Antibody variants against the putative ankyrin repeat protein RF_1087

The target is RF_1087 from Rickettsia felis: MKRIIKKDQSSVINYINDQKLLHLAIRAGYKNIVEYLLKKGANPNIQNNNGETTLHFAAMNGCVRTIECLIKSGAIIDSFDKFERTPLELAINSGNTDAVKLFLQYEATIGNTLNQYLNILVKN

The starting antibody Fv, with heavy (H:) and light (L:) chains each numbered sequentially: VH: QVQLVQSGAEVKKPGSSVKVSCKASGGTFSDYRAHWVRQAPGQGLEWIGRIVTVLDTTNYNQKFKGRATITADKSTSTAYMELSSLRSEDTAVYYCARPDIDYGVVFPYWGQGTLVTVSS VL: QIQLTQSPSSLSASVGDRVTITCSASSSSDRFYWYQQKPGKAPKAWIYYVNKLMSGVPSRFSGSGSGTDYTLTISSLQPEDFATYYCQQLYLMQTTFGGGTKVEIK

All structures and effects described here are predictions from a structural model, and none has been verified by measurement.

1. What is the predicted outcome of H:T57H/L:L90W on complex formation? It is predicted to be disfavoured, so the starting design remains the parent, the best design so far. In CDR-H2, H:T57 only grazes target Q105, whereas histidine rests against it. In CDR-L3, tryptophan lies against target E107, as L:L90 does. Elsewhere, hydrogen bonds from the CDR-H3 backbone to target T109 and G111 disappear, and L:L92 leaves target K72. The larger rings may nudge neighbouring loops out of place, though neither edit can be blamed alone.

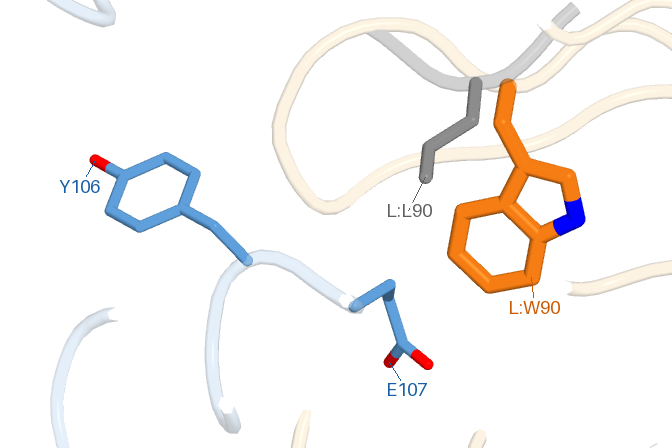
L:L90W beside target Y106 and E107, with the old side chain in gray, the new one in orange and target residues in blue. Throughout, dashed lines are the polar contacts of just the one model drawn; the discussion ignores those that don't recur across predictions.

2. Briefly: H:V54W/H:V105R/L:M93G and binding? The edits are predicted to impair it severely. In the parent, H:V54 in CDR-H2 touches target V122, H:V105 in CDR-H3 touches target E107, and L:M93 in CDR-L3 lies across target Q105 and Y106. The mutant cannot be placed reliably on the target, so its contacts are unknown. Crowding at the valine sites and loss of the methionine's packing are both plausible causes.

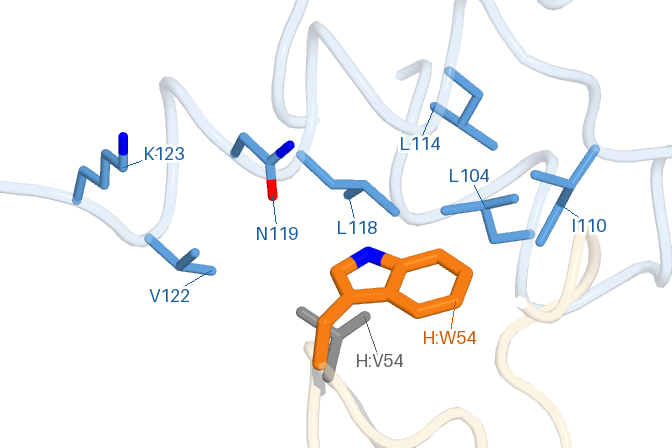
H:V54W with target residues including L104, L118 and V122.

3. Would H:R33F/L:R31H/L:Y49N bind better or worse than the parent? Neither; predicted binding is about the same, and the parent stays. In CDR-H1, H:R33 gives up a salt bridge to target E107 and a hydrogen bond to the A108 backbone, while phenylalanine settles against target L104, E107 and I110. L:R31 in CDR-L1 loses its hold on target I77, Y106 and E107, and L:Y49 in CDR-L2 loses target D78. New CDR-H1 contacts, including a salt bridge from H:D31 to target K123, may offset these losses.

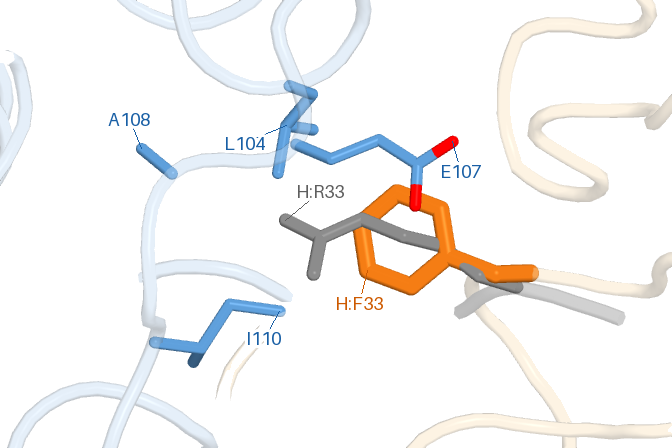
H:R33F with target L104, E107, A108 and I110.

4. How is H:L55T/L:R31Y/L:M93N expected to affect complex formation? It is predicted to be disfavoured. The antibody sits differently on the target. H:L55 in CDR-H2 covers target K101 and L104 in the parent, but threonine merely brushes target D78. L:Y31 meets target K101 and Q105 in place of I77, Y106 and E107, and L:N93 reaches target A108 and I110 in place of Q105 and Y106. The new arrangement apparently fails to repay what is lost.

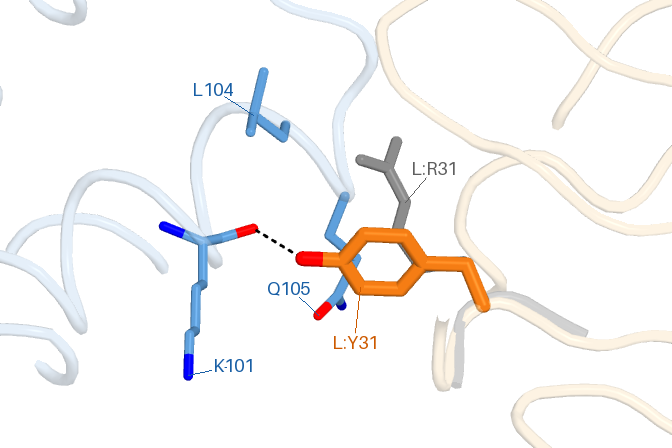
L:R31Y with target K101, L104 and Q105, the old binder overlaid on the new pose.

5. In short, what does H:T57N/L:Y91D do to binding? It greatly weakens predicted binding, and no dependable bound arrangement emerges. The parent's contacts do not explain this, since H:T57 scarcely reaches target Q105 and L:Y91 has no lasting contact with the target. The tyrosine might support the shape of CDR-L3, or aspartate might be unwelcome in a loop that meets the acidic target E107.

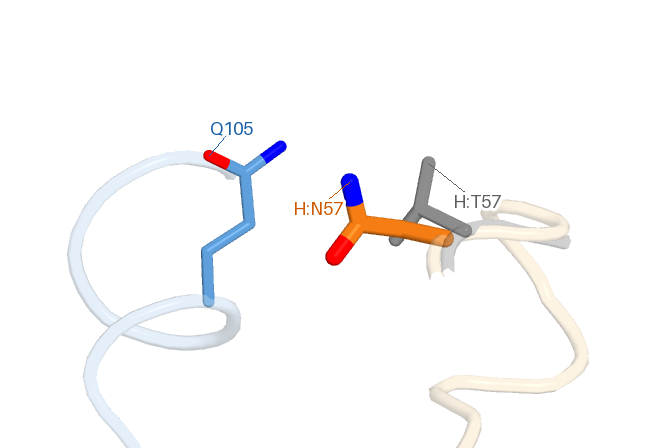
H:T57N with target Q105.

6. Would the L:L92M mutant bind better or worse than the parent? Worse, by prediction. Both side chains at this CDR-L3 position lie against target I71, K72 and Y106, but the hydrogen bond from the H:G104 backbone to target T109 is lost. With the same neighbours before and after, the difference may lie in shape: branched leucine could fit this patch more snugly than flexible methionine.

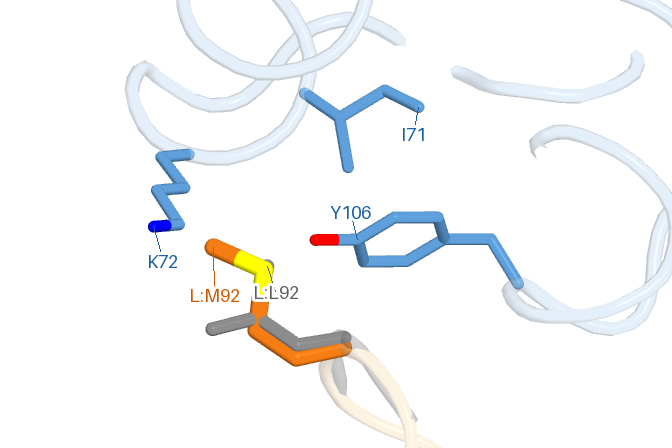
L:L92M with target I71, K72 and Y106.

7. What outcome would you predict for L:D30Y on complex formation? It is predicted to be essentially unaffected, and the edit is not kept. L:D30 in CDR-L1 hardly reaches target I76, while the tyrosine ring rests on it. CDR-H1 also gains contacts with target N115 and N119, but H:G104 loses its backbone hydrogen bond to target T109. The gains and the loss may roughly cancel.

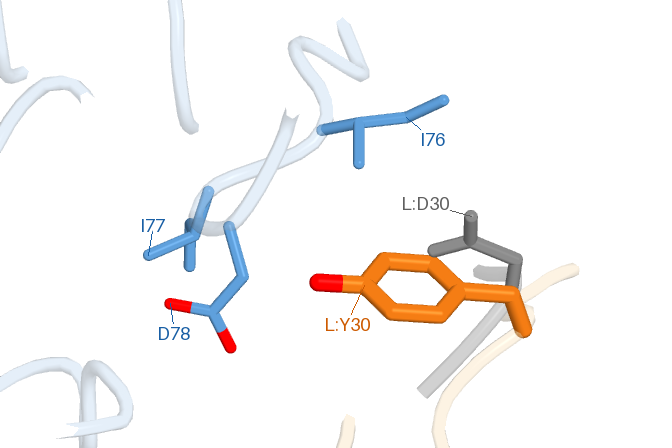
L:D30Y with target I76, I77 and D78.

8. Briefly: H:Y32H/L:R31L/L:M93Y and binding? The computed effect is a large impairment, with no trustworthy placement of the antibody. In the parent, H:Y32 in CDR-H1 nestles among target I110, N115, L118 and N119, hydrogen bonding to the asparagines. L:R31 bonds to the backbone of target Y106 and E107, which a leucine side chain cannot do, and L:M93 covers target Q105 and Y106. Disturbing all these sites together may leave too little to hold the antibody in position.

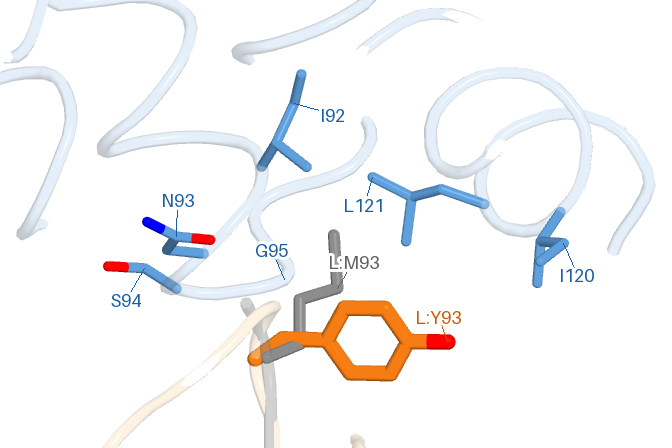
L:M93Y with target residues including I92, N93, I120 and L121, the old binder overlaid on the new pose.

9. Would H:I101Y bind better or worse than the parent? Probably worse, though the prediction is uncertain. At this CDR-H3 position, tyrosine keeps isoleucine's contacts with target I110, G111, N112 and N115, including the backbone pairing with G111, and adds a hydrogen bond to N115. H:Y32 and H:V54 gain contacts too, so the contacts offer no explanation for a decline.

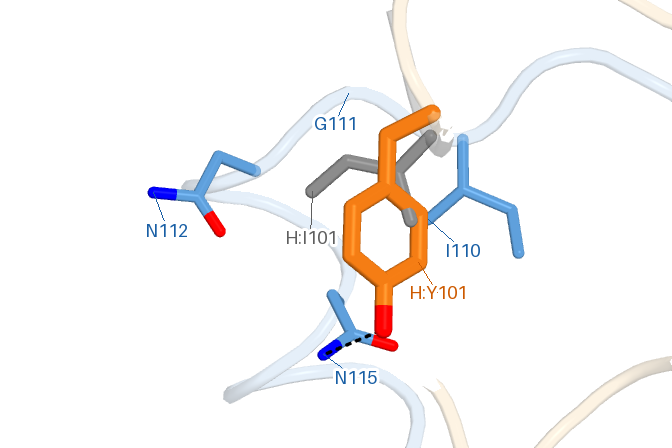
H:I101Y with target I110, G111, N112 and N115.

10. What does H:Y32P/H:I101D/L:D30Y do to complex formation? It is predicted to leave it about unchanged, so the parent stays. Proline trades the hydrogen bonds of H:Y32 for nonpolar contact with target I110, L114 and Y117. H:D101 retains only target G111, while L:Y30 rests on target I76 and bonds to the I77 backbone. The antibody shifts, bringing H:V54 onto target Y117 and L118 but breaking hydrogen bonds to target Q105 and T109. Helpful and harmful edits could be masking each other.

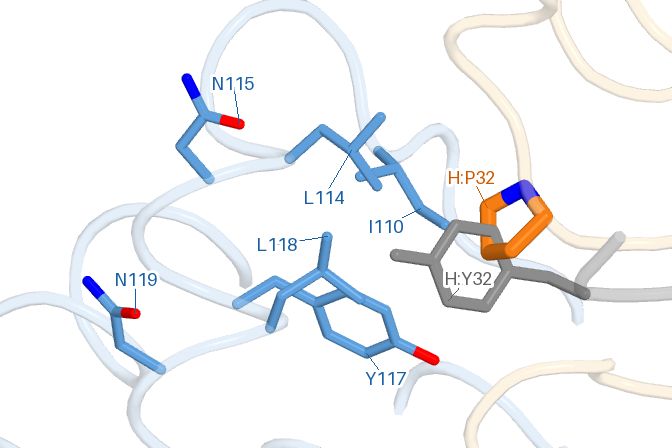
H:Y32P with target residues including I110, L114, N115 and Y117.

11. In short, what does H:Y32P/H:D100Y/H:D102L do to binding? It improves predicted binding, and this mutant becomes the parent. H:P32 sits against target I110 and Y117, giving up the tyrosine's bonds to N115 and N119. In CDR-H3, H:L102 exchanges aspartate's hydrogen bonds to target N112 for contact with G111, while neither H:D100 nor H:Y100 steadily touches the target. H:R33 also closes on target I110, and H:R50 on target E107. Nonpolar groups cost less to strip of water than aspartates, which may help, but no edit is tested alone.

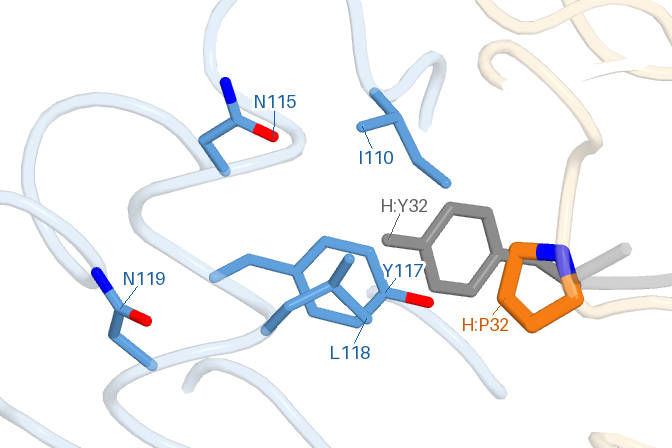
H:Y32P with target I110, N115, Y117, L118 and N119.

12. Would H:R33Y/H:V54I/H:I101E bind better or worse than the parent? Better, by prediction, and all three edits carry forward. H:Y33 forfeits the salt bridge to target E107 but keeps the bond to the A108 backbone and lays its ring against L104, E107 and I110. H:H35 now hydrogen bonds to that glutamate. Where H:V54 only skims target Y117 and L121, the larger isoleucine reaches L104, L118 and V122. H:E101 loses the backbone pairing with target I110 and G111. Fuller burial of target L104, which H:L55 also covers, may outweigh the looser CDR-H3.

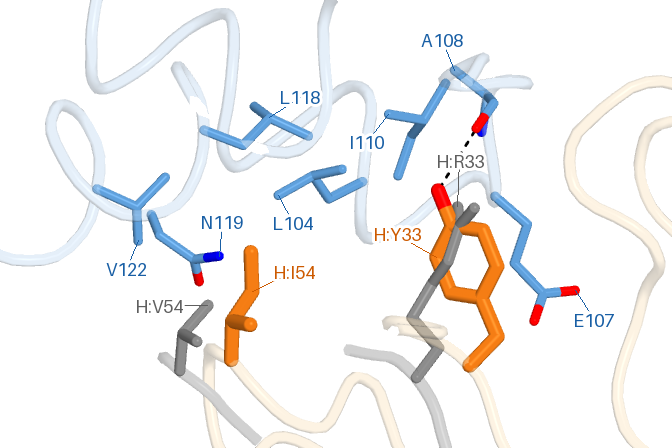
H:R33Y/H:V54I with target residues including L104, E107, A108, L118 and V122.

13. What is the predicted outcome of H:V105Q/L:D30Y on complex formation? It is predicted to be slightly favoured, and this mutant becomes the parent. H:Q105 keeps valine's contact with target E107, and adds hydrogen bonds to the E107 backbone and to T109. L:Y30 turns a glancing contact with target I76 into packing and bonds to the I77 backbone. L:D30Y alone is neutral in an earlier parent, but the background has changed, so the small gain cannot be assigned to either edit.

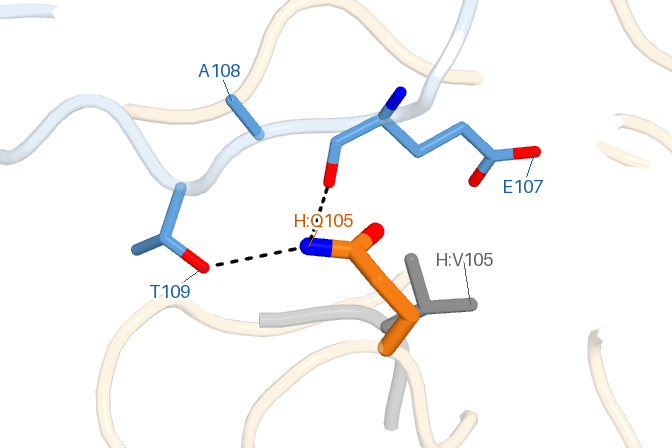
H:V105Q with target E107, A108 and T109.

14. Briefly: L:T95R and binding? It is predicted to improve it, and the edit is kept. L:T95 in CDR-L3 makes no stable contact with the target, whereas the long, positive arginine forms a salt bridge with target E107. H:Q105 loses its bond to that residue's backbone. This edit comes alone, so the gain belongs to it, most likely through the added charge pairing.

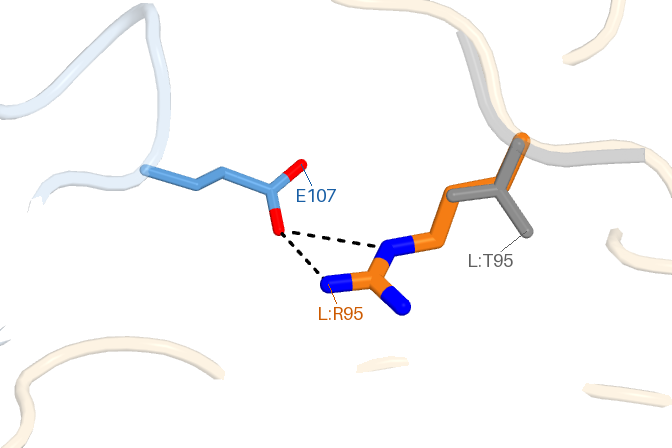
L:T95R with target E107.

The best design overall carries H:Y32P/H:R33Y/H:V54I/H:D100Y/H:I101E/H:D102L/H:V105Q and L:D30Y/L:T95R. Its predicted binding is far better than that of the starting design, and its interface is modelled with confidence.

Its sequence is: VH: QVQLVQSGAEVKKPGSSVKVSCKASGGTFSDPYAHWVRQAPGQGLEWIGRIVTILDTTNYNQKFKGRATITADKSTSTAYMELSSLRSEDTAVYYCARPYELYGQVFPYWGQGTLVTVSS VL: QIQLTQSPSSLSASVGDRVTITCSASSSSYRFYWYQQKPGKAPKAWIYYVNKLMSGVPSRFSGSGSGTDYTLTISSLQPEDFATYYCQQLYLMQRTFGGGTKVEIK

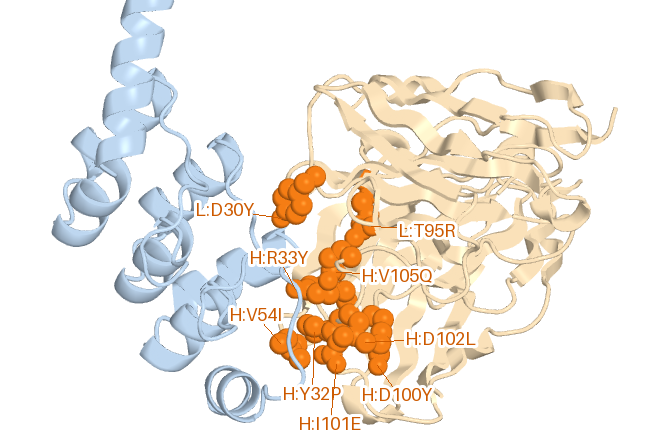
The whole final complex, with the target in pale blue, the binder in pale orange and side chains that differ from the start as orange spheres.

The predictions favour a binder that surrounds target E107 with positive charges and hydrogen bond donors. H:R50 and L:R95 supply salt bridges, H:H35 adds a hydrogen bond, and L:R31 holds the backbone of target Y106 and E107. Beside this polar centre, they favour aromatic and aliphatic cover for target L104, from H:Y33, H:V52, H:I54 and H:L55, with H:P32 against target I110.

On the light chain side, the favoured side chains are leucine at L:92 against target I71, K72 and Y106, and methionine at L:93 across target Q105 and Y106. Around the edge, the best model uses hydrogen bonding residues: L:Y30 and L:Y49 meet target I77 and D78, while H:Q105 and H:E101 meet target T109 and N112.

The predictions argue against methionine at L:92 and probably tyrosine at H:101. Every mutant that alters H:T57 or L:M93 also fares worse, as do those with tryptophan at H:54 or L:90 or aspartate at L:91, although all of these carry other edits that could share the blame.